# Shaping a nanobody against NLPA lipoprotein

A lysine, with its long hydrocarbon stem and positively charged tip, begins a short strand on the NLPA lipoprotein of Xylophilus ampelinus. Leucine, valine and proline follow it, and this strand is the centre of the site our nanobody faces. Every structure here is a prediction, and every effect is read from a computed assessment of the interface, not from an experiment.

Target sequence: MGLYSKRHKTLAAVPDGATVTLPSDPVNAARALNILAQVGWVQVKPGTDPLVVSERDVVSNPKRLKLVPLEAAQAPRSLDDADVAAIPRATSPSPTGCA

Starting nanobody: DVQLVESGGGLVQAGGSLRVSCAASGRTSSIKTMGWFRQAPGKEREFVAAILSFGSTTYYADSVKGRFTISRDSAKNTVYLQMNSLKPEDTAVYYCAASPRYGLRSMFGPNFFNYWGQGTQVTVSS

Predicted starting complex, target first:
């Protein structure tokens, strides 16, 4: 899981109110929220199980980021419309993802 | 299926405030985005505001930013549009809309939304 942007060269350049996309599935959404917490953009409620973190566990969002879950089919183009995308690293498997 | 019913429209003086509501019923668990459009006589239906069920993320048309606030009560499956500092150009029929998809601002045309209410009239007198 990594943070990617076409618009911004560094994490510090990401403005308040920025749009950040993340995967819509529960497992990758939790990984994305943990990375946002790790970079200091959000705060997750202490004691939350990191494998099941959800938006309800976000207790602080000081940059007022607009978090948008997207399905895998919408993810490839999200960088044209969003400031940052949290995308599973890697070796994306072949295009077998479906609803 | 999903049904949307708007309420709270009416006549208000310029500079005043009004709150419109949209109650959703039916298969409401499938709804990911709810929003408001408006249509003035002789004009096309235009986007006003949207709210996602994830993280309470909101979007606004530039013409209403800072004056209108969209909010959601998920326990009641109801979305509100608080309209402050109303102007005569805000006069329109306000339509509630819902979609089973999340989206980005550029996606929020009328075709993004699958379900529509019948509308509620808001009239702002000068």

Numbering runs sequentially along each chain, without an antibody scheme. In the nanobody's CDR2 loop, Leu52 rests on target Val68, Phe54 covers a largely nonpolar patch, and Thr57 and Thr58 hydrogen-bond to the strand. In CDR3, Tyr102 meets target Pro69, Leu104 also reaches Val68, and Ser106 hydrogen-bonds to target Asp81. All replacements are made in the nanobody, each on the working design, which is the best so far.

## 1. L52Y

L52Y is predicted to impair binding severely. Leu52 sits against target Val68, a natural pairing of aliphatic side chains, whereas the tyrosine variant has no reliable placement on the target. The larger, rigid ring probably does not fit. Leu52 stays.

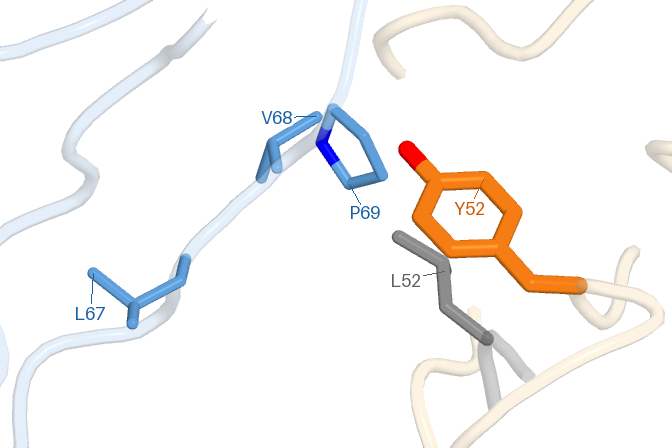
L52Y beside target Leu67, Val68 and Pro69, with the old side chain gray, the new one orange and target residues blue. Here and below, any dashes link polar atoms that lie close in one sampled model; the text counts only contacts that most of the models share.

## 2. G55Y and T57W

With G55Y and T57W, the modelled interaction gets weaker. Gly55 only grazes target Glu55, while Thr57 lies against target Lys66 and hydrogen-bonds to the Leu67 backbone. The variant cannot be docked with confidence. Two added rings may crowd the strand, though we cannot say which matters, and neither is kept.

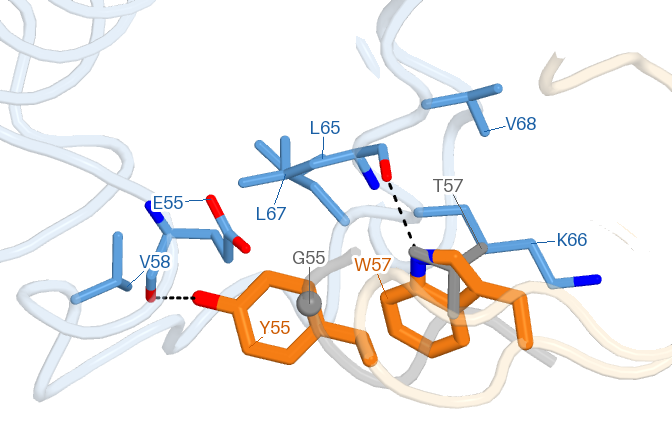
G55Y and T57W near target Glu55, Val58, Lys66 and Leu67.

## 3. Y59F

Y59F is predicted to improve binding. Either ring makes only glancing contact with target Lys66 and Val68, although binder Met107 now reaches target Arg77. Removing the hydroxyl may suit the nonpolar valine and lysine stem, but the contacts offer little explanation. Phe59 enters the working design.

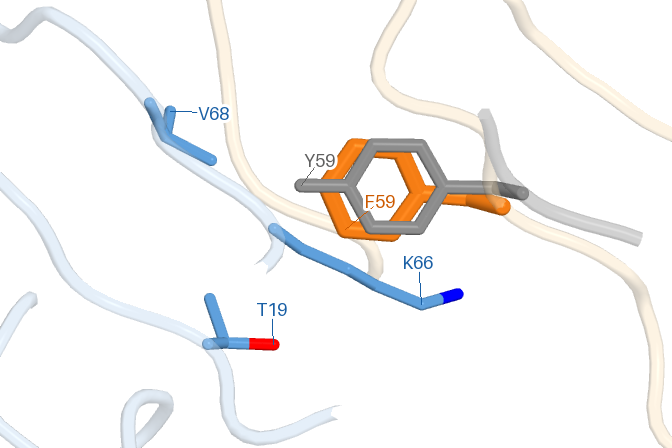
Y59F with target Thr19, Lys66 and Val68.

## 4. G55F and T58D

The modelled interaction gets stronger with G55F and T58D. Where glycine offered almost nothing, Phe55 lies against target Glu55, Val58 and Leu67, and its backbone hydrogen-bonds to Glu55. Asp58 preserves threonine's backbone hydrogen bond to target Lys66 and adds a salt bridge with it. Binder Thr57 also settles against Leu67, while Met107 leaves Arg77.

Covering nonpolar surface and pairing opposite charges are both plausible gains, and this variant cannot separate them. Both replacements are carried forward.

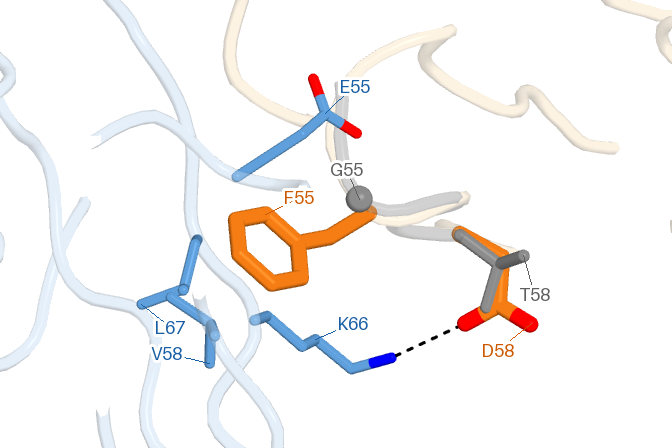
G55F and T58D with target Glu55, Val58, Lys66 and Leu67.

## 5. F55R and G103A

Together, F55R and G103A weaken the modelled interaction. Arg55 still touches target Glu55 and Val58 and hydrogen-bonds to their backbones, but loses phenylalanine's contact with Leu67. Ala103, like glycine, only brushes target Val68 and Leu70. New hydrogen bonds may be poor compensation for nonpolar contact, although alanine could also constrain CDR3. The working design is unchanged.

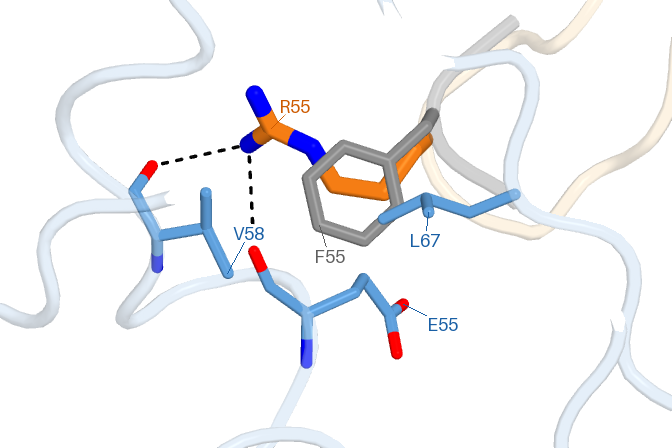
F55R facing target Glu55, Val58 and Leu67.

## 6. R101H and S106K

R101H with S106K leaves predicted binding about the same. Neither residue at position 101 has a stable target contact. Lys106 gives up serine's hydrogen bond to target Asp81 and scarcely reaches it, so placing opposite charges near each other does not guarantee a salt bridge. Binder Phe55 trades its backbone hydrogen bond for contact with target Asn61. Neither replacement is adopted.

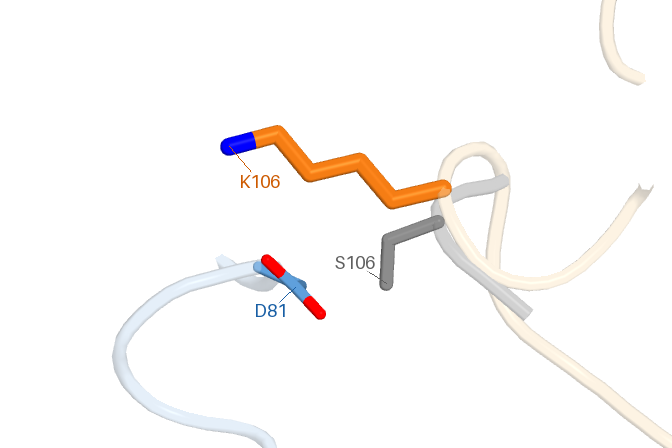
S106K next to target Asp81.

## 7. T57Q

T57Q makes the modelled interaction much weaker. Glutamine still lies against target Lys66 and Leu67, but threonine's hydrogen bond to the Leu67 backbone is gone. New contacts from binder Leu104 and Met107 to target Leu70 do not make up for it. This single replacement suggests that a short hydroxyl side chain reaches the strand in a way a longer amide cannot. Thr57 remains.

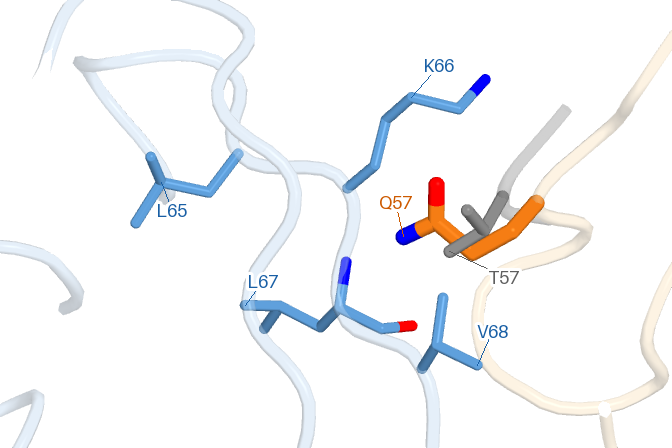
T57Q along target Leu65, Lys66, Leu67 and Val68.

## 8. R101D and Y102I

Combining R101D and Y102I is predicted to impair binding greatly, and no trustworthy pose emerges. Tyr102 ordinarily rests on target Pro69, while Arg101 has no lasting target contact. The charge reversal or the branched isoleucine could disturb CDR3, but the cause is unresolved. Both are set aside.

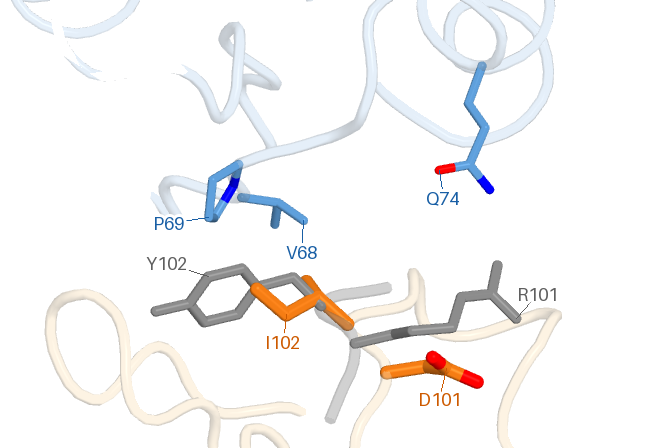
R101D and Y102I near target Val68, Pro69 and Gln74.

## 9. T57S and M107Q

T57S and M107Q strengthen the modelled interaction. Serine retains the contact with target Lys66 and the hydrogen bond to the Leu67 backbone, while no longer packing against Leu67. Gln107, like methionine, merely skims target Gln74.

Nearby, binder Phe55 gains target Asn61 and Phe59 closes on Lys66. Phe55 and Asp58 lose their backbone hydrogen bonds, and Leu104 leaves target Ser78. A smaller residue at 57 may let CDR2 settle differently, but glutamine could contribute too. Both join the working design.

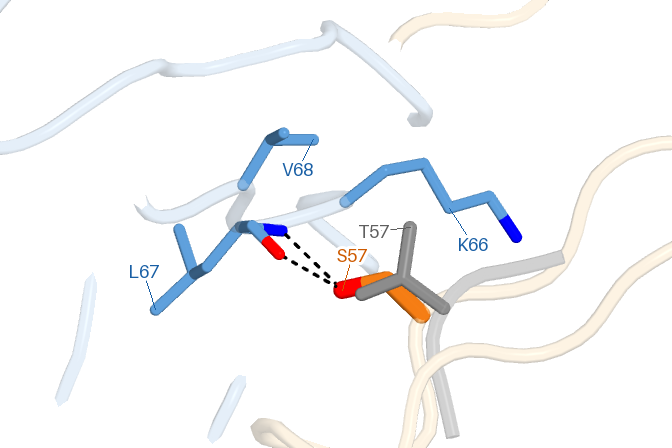
T57S against target Lys66, Leu67 and Val68.

## 10. F54L and Y102T

Predicted binding is essentially unchanged by F54L and Y102T. Leu54 keeps phenylalanine's contacts with target Glu55 and Pro69 but loses Leu22 and Leu67. Binder Phe55 shifts from target Val58 and Asn61 to Leu22 and Leu33, regaining its backbone hydrogen bond and perhaps compensating. Thr102 replaces ring contact with a hydrogen bond to the Pro69 backbone. The working design stands.

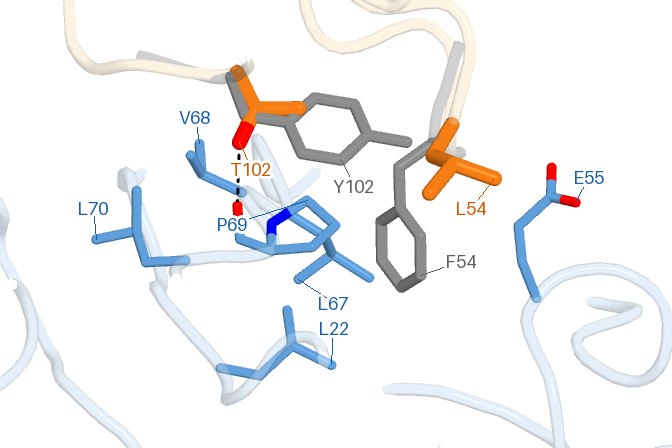
F54L and Y102T with target Leu22, Glu55, Leu67 and Pro69.

## 11. F55V and Q107H

Under F55V and Q107H, the modelled interaction weakens. Val55 touches target Glu55 and Leu67 but falls short of Val58 and Asn61, which phenylalanine reaches. His107 only skirts target Leu70 and Gln74, and binder Asp58 recovers its backbone hydrogen bond. Reduced coverage at 55 is the likelier cause, though it is not isolated. Neither replacement is retained.

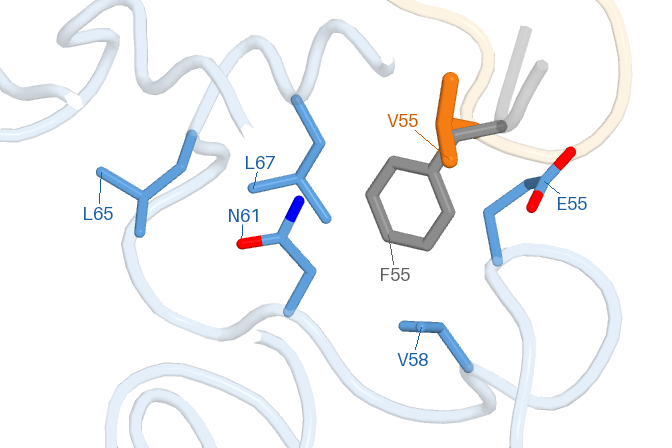
F55V with target Glu55, Val58, Asn61 and Leu67.

## 12. F59Q and L104N

F59Q plus L104N is predicted to impair binding heavily. Phe59 lies on target Lys66 and Val68, and Leu104 on Thr21, Val68 and Asp81. With amides in both places, the nanobody has no dependable pose. Polar groups are probably poor partners for the valine, and the pair is dropped.

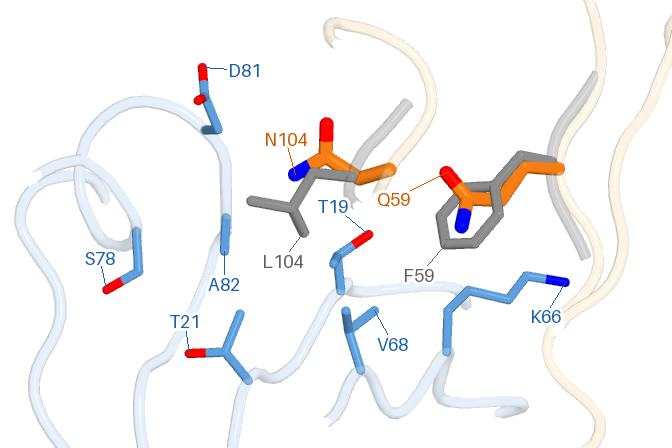
F59Q and L104N, laid onto the earlier design's pose, near target Thr21, Lys66, Val68 and Asp81.

## 13. S57N and G103L

The modelled interaction becomes far weaker with S57N and G103L. Ser57 normally hydrogen-bonds to the target Leu67 backbone, and Gly103 lies just beside target Val68. The variant's placement is uncertain. Another amide at 57 recalls T57Q, but leucine might equally crowd CDR3. Serine and glycine stay.

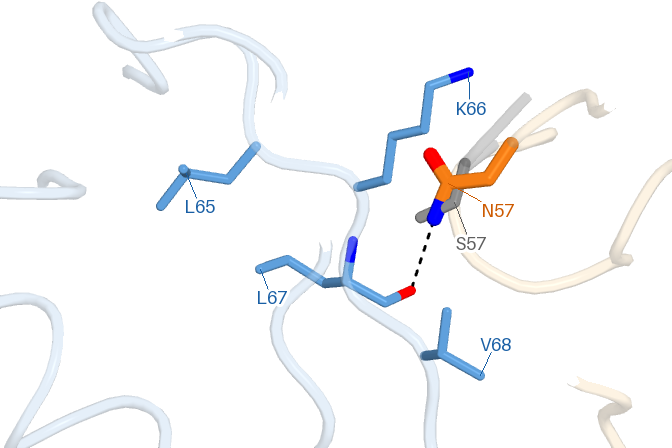
S57N beside target Leu65, Lys66, Leu67 and Val68.

## 14. L52I and Y102F

L52I and Y102F are predicted to impair binding. Ile52 still meets target Val68, and Phe102 still meets Pro69. However, binder Phe54 loses target Leu22, Leu67 and Pro69, while Phe55 moves onto Leu22, Leu33 and Pro69. Even conservative replacements can rearrange their neighbours, although it is unclear which does so here. The working design keeps Leu52 and Tyr102.

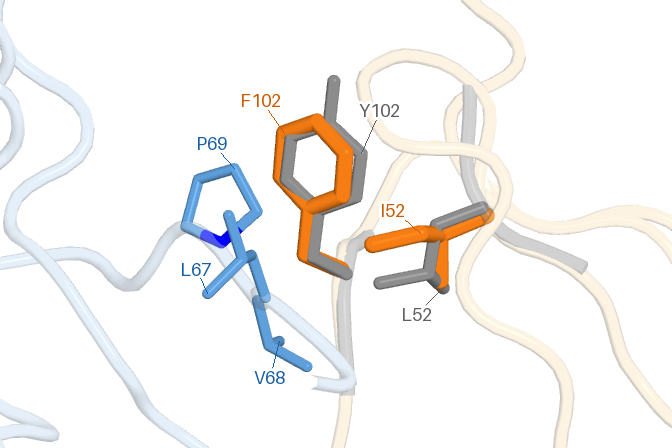
L52I and Y102F with target Leu67, Val68 and Pro69.

## 15. L52R and F54K

With L52R and F54K, the modelled interaction weakens sharply and no convincing complex forms. Leu52 and Phe54 normally cover target Val68, Leu22, Leu67 and Pro69. Burying positive charges on that surface is probably costly, even with target Glu55 nearby. Both replacements are discarded.

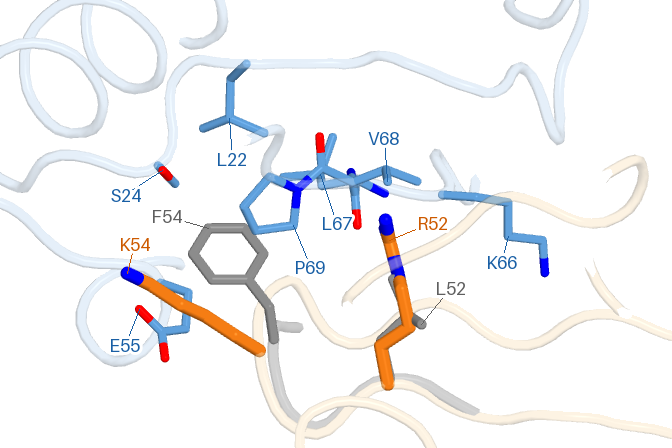
L52R and F54K, laid onto the earlier design's pose, near target Leu22, Glu55, Leu67, Val68 and Pro69.

## 16. F54L and Y102P

F54L paired with Y102P makes little difference to predicted binding. Leu54 again releases target Leu22 and Leu67, and binder Phe55 again moves toward Leu22 and Leu33. Pro102 takes over tyrosine's contact with target Pro69, suggesting that an aromatic ring is dispensable there, at least alongside Leu54. The pair is not taken forward.

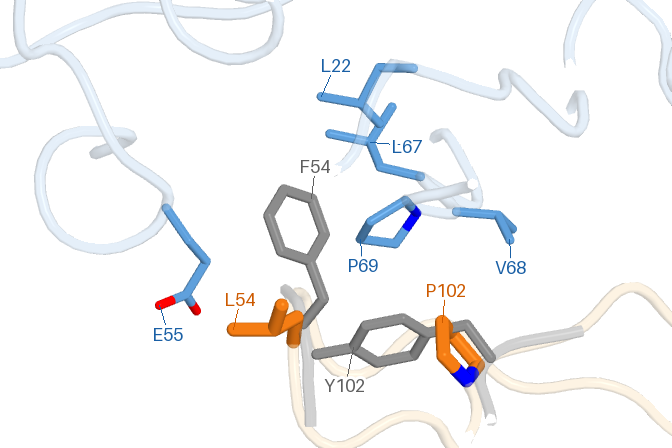
F54L and Y102P with target Leu22, Glu55, Leu67 and Pro69.

## 17. F54H

For F54H, the modelled interaction gets weaker. Histidine holds only target Glu55, losing phenylalanine's contacts with Leu22, Leu67 and Pro69. Binder Phe55 shifts as it does beside Leu54, but leucine keeps Pro69 covered and histidine does not. Nonpolar character therefore seems to matter more than a ring. Phe54 is kept.

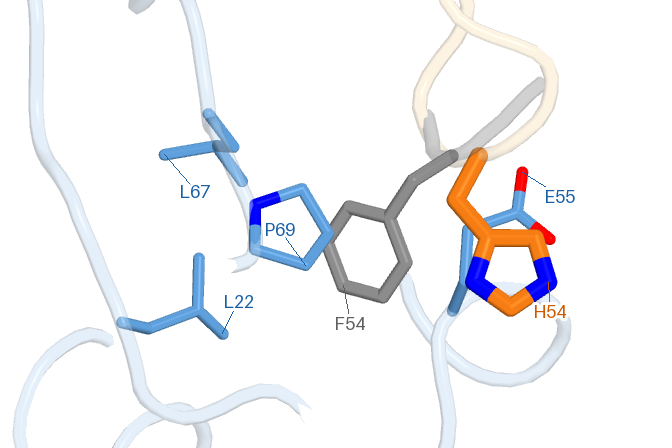
F54H facing target Leu22, Glu55, Leu67 and Pro69.

## 18. F54Y and F59D

F54Y with F59D is predicted to impair binding markedly. Tyr54 preserves phenylalanine's contacts, whereas Asp59 loses target Val68 and hardly touches Lys66, forming no salt bridge. Binder Asp58 regains its backbone hydrogen bond and Leu104 reaches target Ser78, to no avail. The contacts point toward position 59, though burying tyrosine's hydroxyl could also be costly. Neither is adopted.

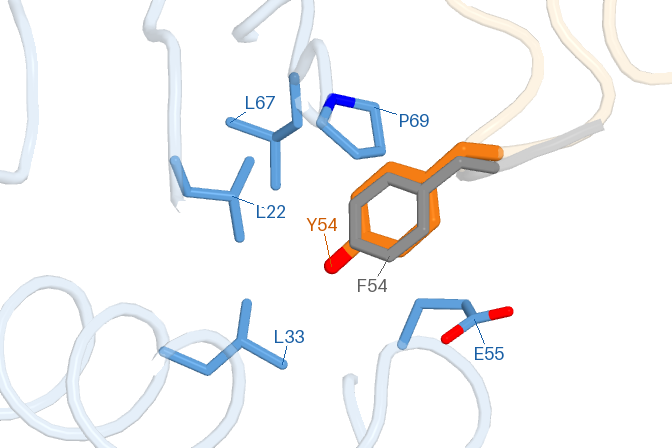
F54Y with target Leu22, Leu33, Glu55, Leu67 and Pro69.

## 19. Q107N

Q107N leaves the modelled interaction about as strong as before. Glutamine only brushes target Gln74, and the shorter asparagine has no consistent contact, so there is apparently little to lose. Gln107 remains.

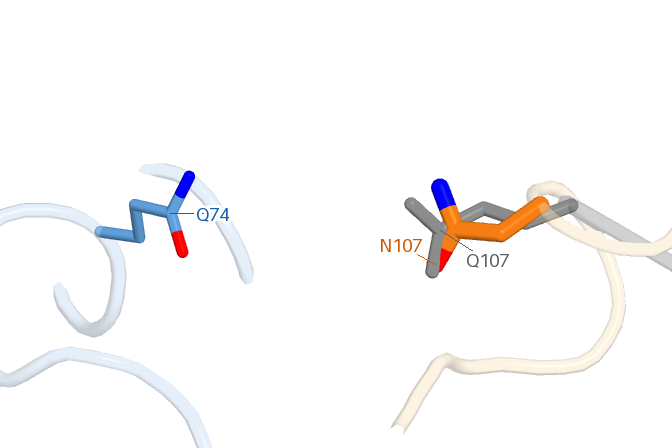
Q107N near target Gln74.

## The resulting design

The best design is variant 9, carrying G55F, T57S, T58D, Y59F and M107Q. Its predicted binding is far better than that of the starting nanobody, with moderate confidence in the modelled interface.

Final sequence: DVQLVESGGGLVQAGGSLRVSCAASGRTSSIKTMGWFRQAPGKEREFVAAILSFFSSDFYADSVKGRFTISRDSAKNTVYLQMNSLKPEDTAVYYCAASPRYGLRSQFGPNFFNYWGQGTQVTVSS

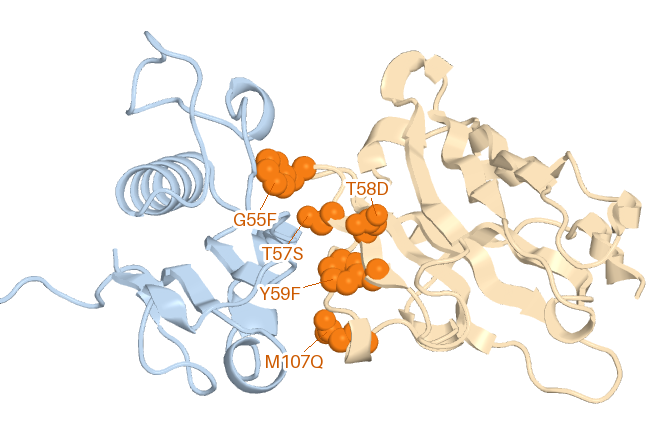
The whole final complex, with the target pale blue, the binder pale orange and side chains that differ from the start as orange spheres.

## What this target wants

The predictions favor nonpolar cover for the target strand and its surroundings. Binder Leu52, Phe59 and Leu104 gather around target Val68. Phe54 covers target Leu22, Leu67 and Pro69, with leucine tolerated in the pairs tried, and a large nonpolar residue at 55 extends the contact toward Val58.

Along the strand, they favor a small hydroxyl side chain at binder position 57 to hydrogen-bond to the target Leu67 backbone. Aspartate at 58 complements target Lys66, although its benefit is never seen alone. Binder positions 102, 106 and 107 appear more forgiving, but only for some replacements.

The clearest things to avoid are tyrosine at 52, histidine at 54 and glutamine at 57. Paired replacements also argue, less directly, against added bulk at 57 or 103, and against charged or amide side chains at 52, 54, 55, 59 and 104.